The starting design was a 124-residue nanobody whose CDR2 and CDR3 loops rested against an ABM domain-containing protein from leotiomyceta. All structures and binding outcomes described here were computed rather than measured.

Target sequence: MLTTHPDTDMRAKPDQESISKLSAKLQEASAVYSKDKETLSWHVMQSVHDPQDFCIVERYLNEGSQTYHLNNPYWKTFDPYVIPLLEKEMDLRRFEELEEKKE

Starting design: DVQLVESGGGLVHPGGSLRLSCAASGRTIDTYAMGWFRQAPGKDREFVAAILAYGGTTYYADSVQGRFTISRDNDKNSVYLQMNSLKPEDTAVYYCAAQERYRSARDPGFYEYWGRGTQVTVSS

The two are predicted to dock like this:
């Protein structure tokens, strides 16, 4: 049962090195976090309009399921790598998934 | 297991300055995002400033931008808030807070550890 998931917007510094490093690190994080228990997906996306803008969408089985993700120590390597690459504050919002209609 | 103690509050005239200190114990805070929040009577706790652990990035509420400066001294395990050009609207209890895994600088719900606060009063 899907309940809530975060949507995190990130903006890389404007130089190509920062953009490339953030892109690569987000893809690595996706591969790591998507395997966490009760994590349905951990998708990363780059804006089609502005290469500096990235988005992470996380989906979890239940309200308590995010705990497995939060207990994964990978963030200890992610944070020090990613935070210096950011031009501005991350924007985290939470959503509840609406039902998909089947045709 | 992180204890935070604020100091440096007091009474000051409008236009004056104060420097708040936040001493941490229990763990080093060099890997923590540190924030200052304030709460006036009858109002919700509001974000003032934050300093991130990595790269030294700082963020400020619009109402204090250009007047307040957050800094950290990892050797002293402390965070500071230099408050200049103080206004009566800055009157509040000021709280120091810490967040180990960085999620949001402005949302108090992501800060795991909190101090007990220090009173700042700006009055004629």
């Amino acid at each position: 049962m899907l309940t809530t998931h975060p949507d995190t917007d990130m903006r890389a510094k404007p130089d190509q090195e920062s953009i490339s490093k953030l892109s690569a690190k987000l893809q690595e994080a996706s591969a790591v976090y998507s395997k966490d228990k009760e994590t349905l997906s951990w998708h990363v996306m780059q804006s089609v309009h502005d290469p500096q803008d990235f988005c992470i969408v996380e989906r979890y089985l239940n309200e308590g399921s995010q705990t497995y993700h939060l207990n994964n120590p990978y963030w200890k390597t992610f944070d020090p790598y990613v935070i210096p690459l950011l031009e501005k504050e991350m924007d985290l919002r939470r959503f509840e998934e609406l039902e998909e209609k089947k045709e | 297991d992180v204890q935070l103690v604020e100091s440096g509050g007091g009474l000051v005239h409008p236009g004056g300055s104060l420097r708040l200190s936040c001493a941490a114990s229990g763990r080093t805070i060099d890997t923590y995002a540190m924030g200052w929040f304030r709460q006036a009577p009858g109002k919700d706790r509001e974000f003032v400033a934050a300093i991130l652990a990595y790269g030294g990035t700082t963020y400020y509420a619009d109402s204090v931008q250009g007047r307040f400066t957050i800094s950290r001294d990892n050797d002293k395990n402390s965070v500071y808030l230099q408050m200049n050009s103080l206004k009566p609207e800055d009157t509040a209890v000021y709280y120091c807070a810490a967040q180990e895994r960085y999620r949001s600088a402005r949302d108090p719900g992501f800060y795991e550890y909190w101090g007990r606060g220090t009173q700042v009063t700006v009055s004629s």

Residues are numbered sequentially along each chain, not by an antibody scheme. In the binder's CDR2, L52 lay against target I83, Y54 covered the target's helical D79, P80, I83 and P84, and Y59 met its loop residues K88 and E89. In CDR3, E100 and R101 leaned on target W75, R101 also hydrogen-bonded to target H69, and Y102 reached target D79, I83 and M90. Binder R106 formed a salt bridge with target E89, F110 touched target L92, and R103 sat near the like-charged target R94.

## Variant 1: A105L

With A105L, the binder was predicted to grip the target far more loosely than the starting design did. The alanine had only grazed target E89, and the leucine variant could not be placed reliably. There may have been too little room for a larger, branched side chain.

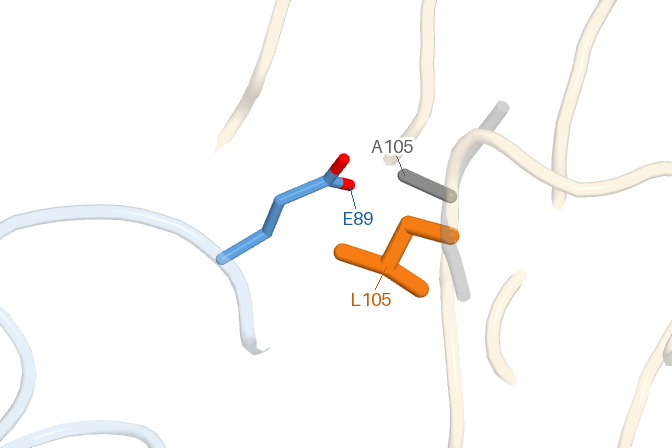
A105L beside target E89, with the old side chain in gray, the new one in orange and the target's residues in blue. The close-ups each come from a single predicted structure, whose polar contacts are dashed; only those that persist from model to model count as bonds in the text.

## Variant 2: L52Y, E100A, A105S

Together, L52Y, E100A and A105S seemed unfavorable to predicted binding. L52 had rested on target I83, E100 on target W75, and A105 had brushed target E89. No dependable arrangement emerged afterward, and the loss could not be assigned to one mutation.

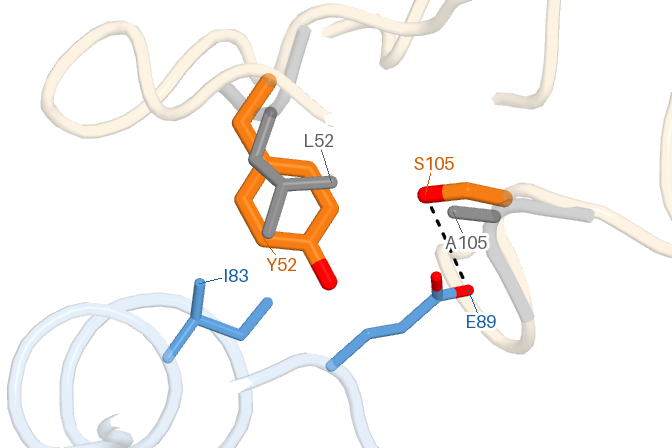
L52Y and A105S with target I83 and E89.

## Variant 3: R101W

For R101W, predicted affinity went sharply down. Arginine had lain against target H69 and W75 while hydrogen-bonding to the histidine. The variant's position was uncertain, but a rigid indole probably could not reproduce that combination of reach and polarity.

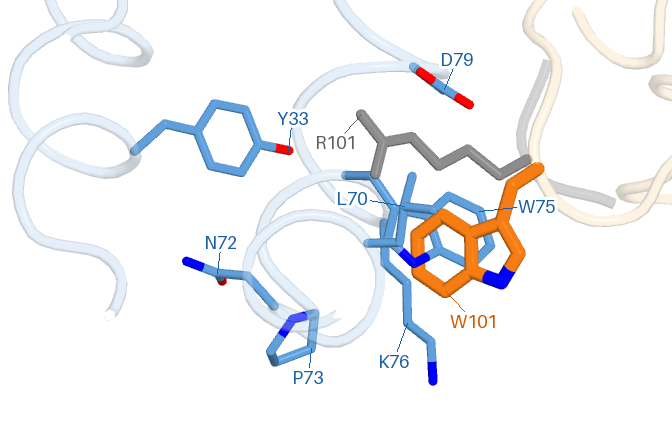
R101W laid onto the earlier pose, among target Y33, L70, W75 and D79.

## Variant 4: Y59F

Modelling Y59F suggested much better binding, and this variant became the working design. Phenylalanine kept the ring against target K88 and E89 but gave up the hydrogen bond to the latter's backbone. Elsewhere, binder Y102 gained a hydrogen bond to the backbone of target M90. Removing the hydroxyl may have let the loops settle better, or spared the cost of stripping water from a polar group.

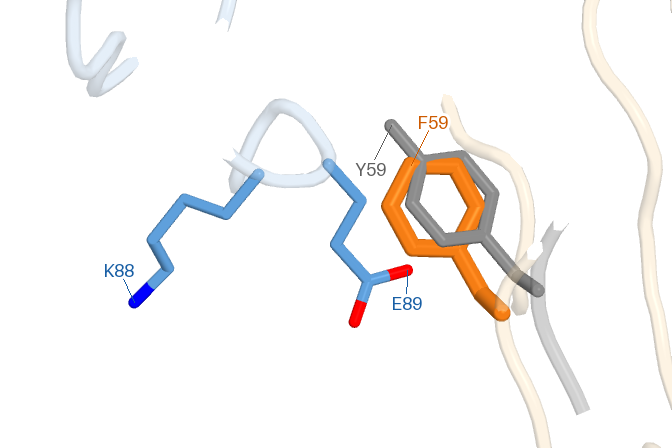
Y59F with target K88 and E89.

## Variant 5: R106F

Once R106F was made, the binder was expected to hold far more weakly than the working design. Arginine had both touched target E89 and paired with its negative charge. Phenylalanine cannot form that salt bridge, a likely reason that no convincing complex was found.

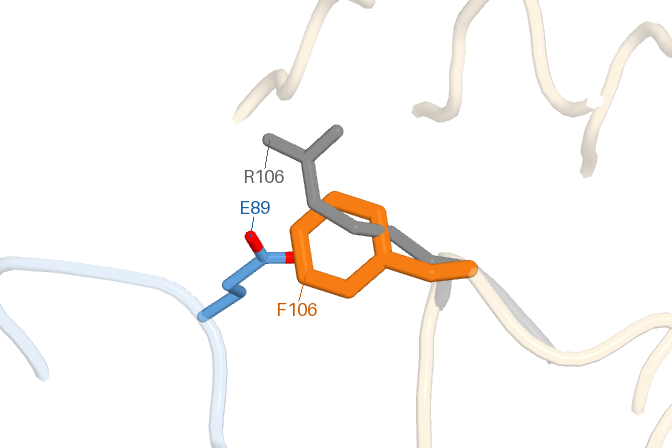
R106F superimposed on the earlier pose, beside target E89.

## Variant 6: D30S, R103L, F110Y

The combination of D30S, R103L and F110Y appeared favorable to computed binding, and all three joined the working design. Position 30, in CDR1, made no lasting target contact as either residue. R103 had skimmed target Q66, L70, M90 and L92, and leucine skimmed the last three. The ring at 110 stayed on target L92.

Leucine plausibly suited those hydrophobic neighbors better and removed a positive charge from the vicinity of target R94, but no variant isolated its contribution.

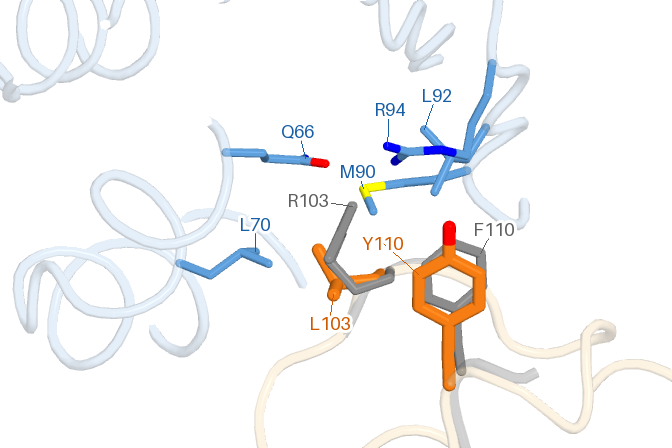
R103L and F110Y with target Q66, L70, M90, L92 and R94.

## Variant 7: F59Y, Y102F, A105S

Predicted affinity fell steeply with F59Y, Y102F and A105S, and the new contacts could not be established. F59 had lain on target K88 and E89, with A105 just reaching the latter. Y102F removed the hydroxyl available to bond with the backbone of target M90. That may have mattered, although undoing the helpful Y59F was another possible cause.

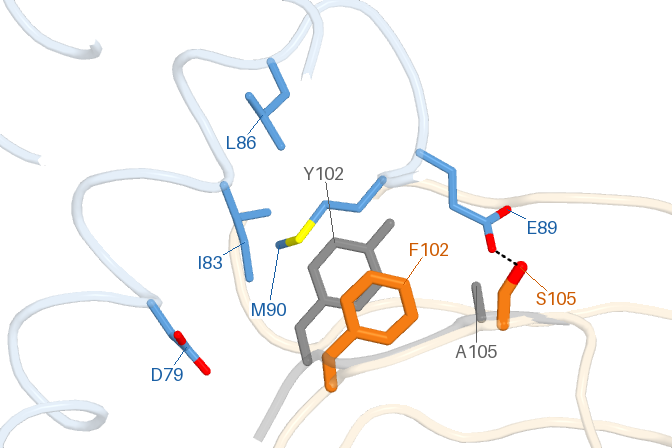
Y102F and A105S with target D79, I83, E89 and M90.

## Variant 8: R101A, Y102W, Y110H

Calculations on R101A, Y102W and Y110H pointed to much poorer binding, with no trustworthy placement. Alanine lacked the reach to target H69 and W75, tryptophan enlarged the ring that had fitted against target I83 and M90, and histidine offered target L92 a more polar partner. Any of these could have contributed.

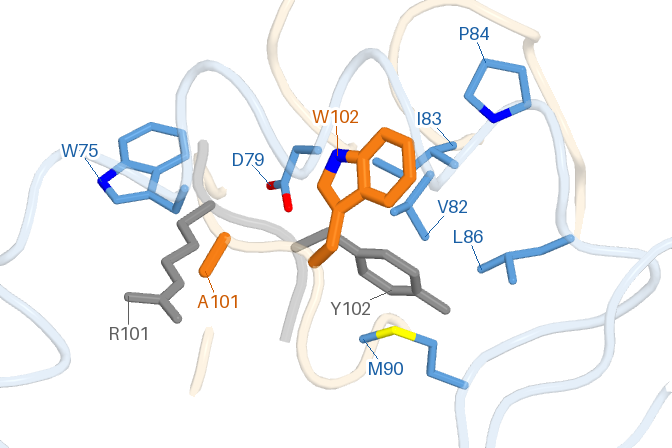
Y102W and R101A laid onto the earlier pose, near target W75, D79, I83 and M90.

## Variant 9: F59Y

With F59Y alone, the modelled grip was far looser than the working design's. The ring still met target K88 and E89, and the hydrogen bond to the latter's backbone returned. This agreed with variant 4: an added hydrogen bond need not be a net gain, perhaps because both partners must first give up water.

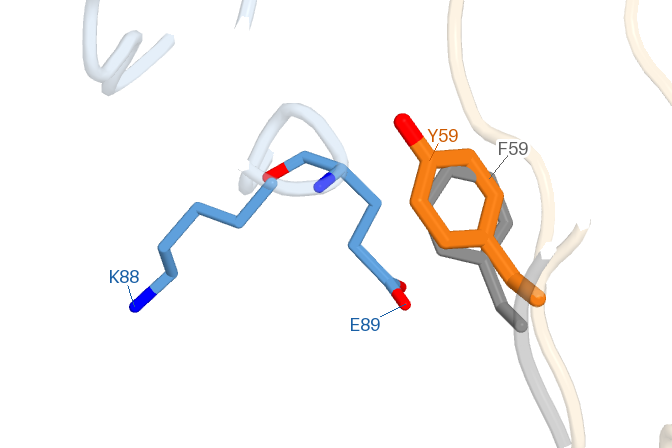
F59Y with target K88 and E89.

## Variant 10: L103W

Placed in the working design, L103W looked strongly unfavorable to predicted binding. Leucine had only lightly touched target L70, M90 and L92, whereas tryptophan pressed against both target leucines. The fuller contact did not explain the loss, though the bulky ring may have strained CDR3.

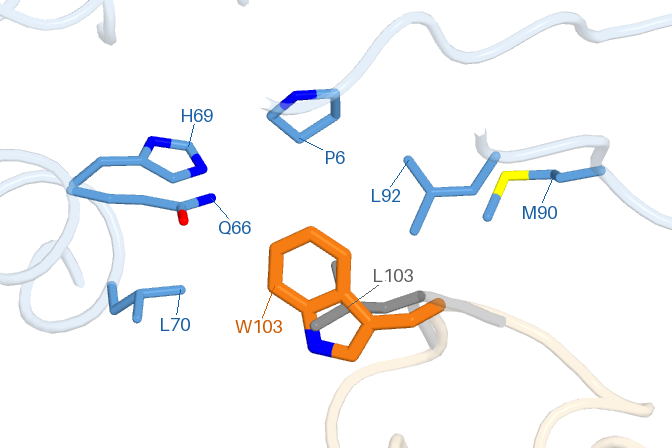
L103W among target Q66, H69, L70, M90 and L92.

## Variant 11: G56L, F59Y, Y102R

For G56L, F59Y and Y102R, computed affinity was far lower, and the binding geometry was unresolved. G56 had grazed target I83, F59 had met target K88 and E89, and Y102 had nestled against target I83 and M90. A charge beside those hydrophobic residues could have hurt, as could losing a flexible glycine, but F59Y was already costly alone.

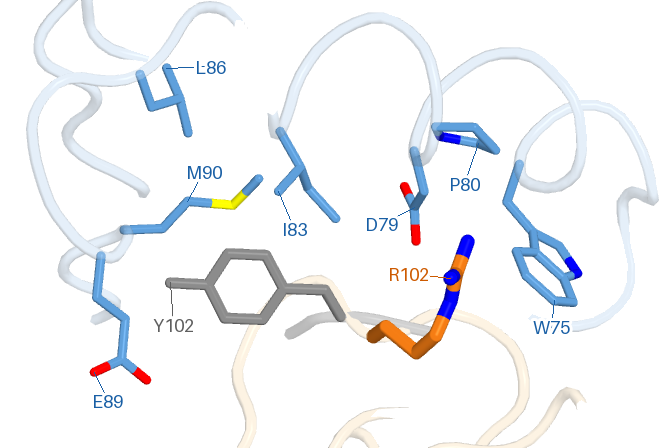
Y102R with target W75, D79, I83 and M90.

## Variant 12: T57I, R101K, L103W

Modelling T57I, R101K and L103W indicated much weaker binding and gave no clear pose. T57 had made only glancing contact with target L86 and E87. Lysine kept the charge at 101 but lacked arginine's flat guanidinium group, which may have suited target H69 and W75. Because L103W was damaging by itself, neither companion mutation could be judged.

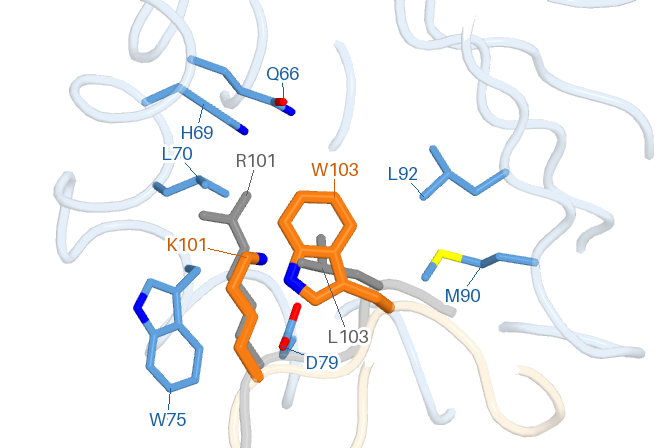
R101K and L103W with target H69, L70, W75, M90 and L92.

## Variant 13: A53P, F59Y, L103R

After A53P, F59Y and L103R, the binder was predicted to hold about as tightly as the working design, which was retained. Proline sat against target I83, which alanine had scarcely reached. Y59 regained its bond to the backbone of target E89, and R103 lay on target L70 near the positive target R94. Something apparently offset the cost of F59Y, possibly the proline contact, though that was never tested alone.

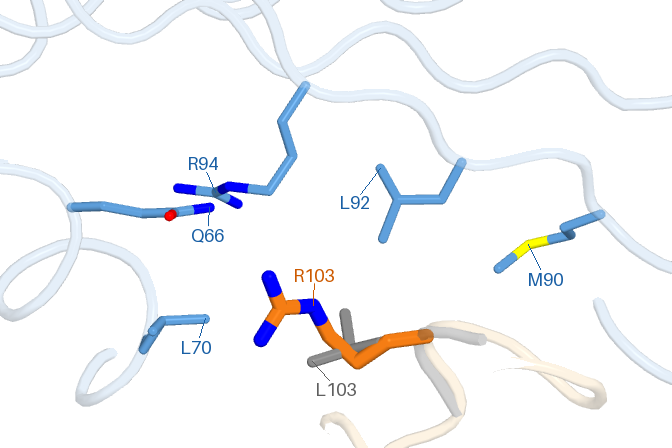
L103R with target Q66, L70, M90, L92 and R94.

## Variant 14: Y54F

Y54F appeared highly detrimental to modelled binding. Tyrosine had spanned target D79, P80, I83 and P84, and without its hydroxyl the binder could not be positioned with confidence. No hydrogen bond had been seen for that group, so the contacts left the loss unexplained.

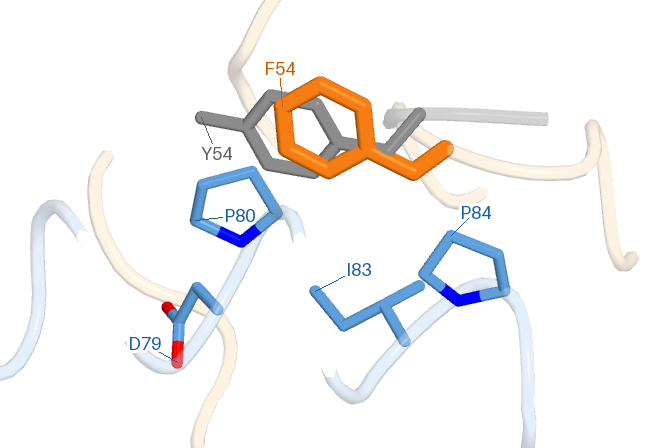
Y54F overlaid on the earlier pose, with target D79, P80, I83 and P84.

## Variant 15: Y54R

Expected affinity dropped heavily with Y54R, and no reliable complex emerged. Arginine might have paired with target D79, but it replaced a ring that had covered target P80, I83 and P84. Taken with Y54F, this suggested that the site favored ring and hydroxyl together.

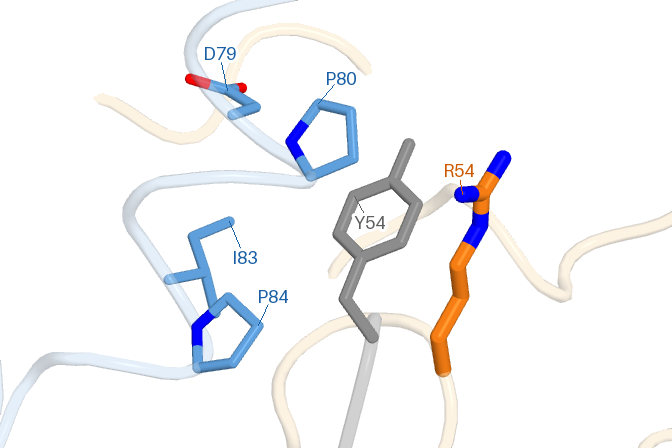
Y54R overlaid on the earlier pose, with target D79, P80, I83 and P84.

## Variant 16: R101Y

The calculation for R101Y suggested far poorer binding, leaving the binder's placement in doubt. Like tryptophan, tyrosine apparently could not stand in for arginine against target H69 and W75, even though it can donate a hydrogen bond. Length, flexibility or charge may have been what counted.

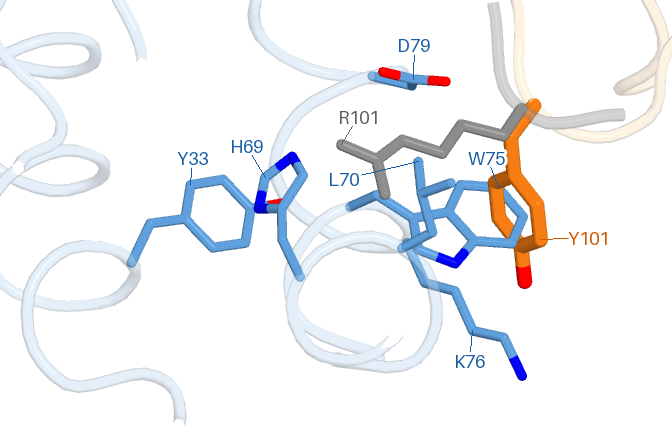
R101Y laid onto the earlier pose, near target Y33, H69, L70 and W75.

## Variant 17: L52I

Once L52I was introduced, the predicted grip became much looser. Both isomers rested on target I83, so the contacts offered no explanation. Isoleucine branches closer to the backbone and may have disturbed the shape of CDR2.

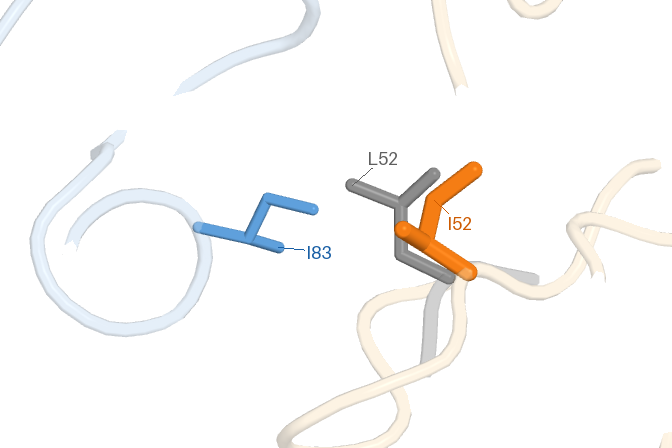
L52I beside target I83.

## Variant 18: Y54I, A105K, Y110V

Y54I, A105K and Y110V together seemed very unfavorable to predicted binding, and no firm pose was obtained. Smaller, branched side chains replaced the rings on the target's D79 to P84 stretch and on its L92. Any attraction between the new lysine and target E89 evidently did not rescue the combination.

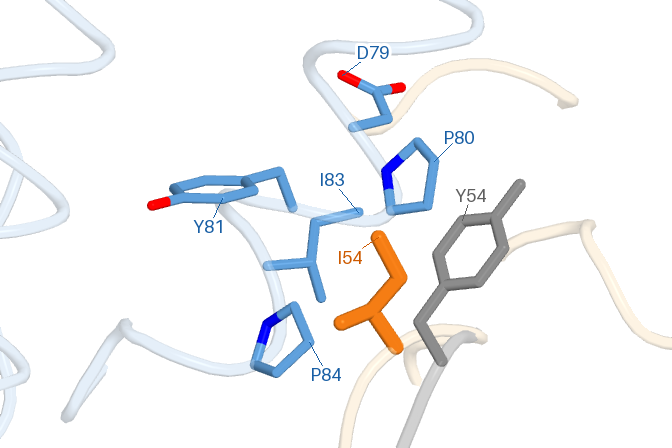
Y54I superimposed on the earlier pose, with target D79, P80, Y81, I83 and P84.

## Variant 19: L52M, Y54I, R106H

With L52M, Y54I and R106H, computed affinity went far down and the interface could not be defined. L52 and Y54 had shared target I83, while R106 had paired with target E89. Histidine, shorter and mostly neutral, was unlikely to keep that salt bridge, but the three effects could not be separated.

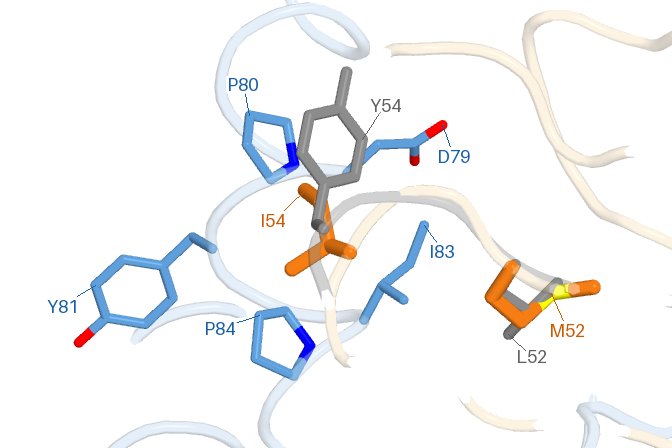
Y54I and L52M laid onto the earlier pose, with target D79, P80, I83 and P84.

## The final design and what the target favored

The best design was variant 6, carrying D30S, Y59F, R103L and F110Y. It was predicted to bind far better than the starting design, with moderate confidence in its modelled interface.

Final design: DVQLVESGGGLVHPGGSLRLSCAASGRTISTYAMGWFRQAPGKDREFVAAILAYGGTTFYADSVQGRFTISRDNDKNSVYLQMNSLKPEDTAVYYCAAQERYLSARDPGYYEYWGRGTQVTVSS

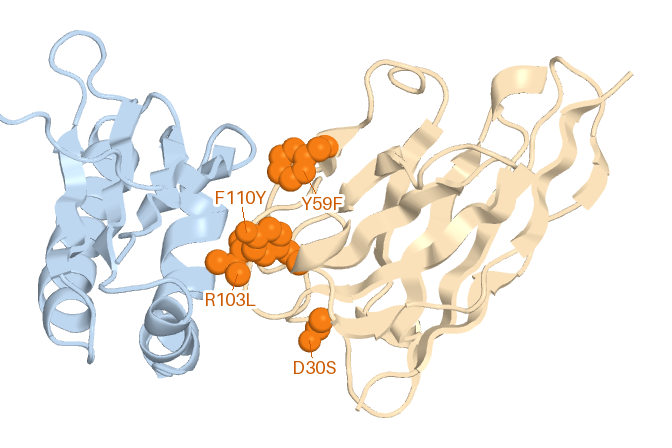
The whole final complex, with the target in pale blue, the binder in pale orange and the side chains that differ from the start as orange spheres.

In the binder's CDR2, the predictions favored leucine at 52 and tyrosine at 54 against the target helix around I83, with phenylalanine at 59 on target K88 and E89. In CDR3, they favored arginine at 101 for target H69 and W75, and arginine at 106 for target E89. Support for the binder's E100, Y102, a ring at 110 and leucine over arginine at 103 was less direct, coming only from combined mutations.

The predictions argued against tryptophan at 103, bulk at 105 and aromatic replacements for the arginines at 101 and 106. They also discouraged treating similar side chains as interchangeable: leucine was preferred to isoleucine at 52, and the hydroxyl favored at 54 was better left off at 59.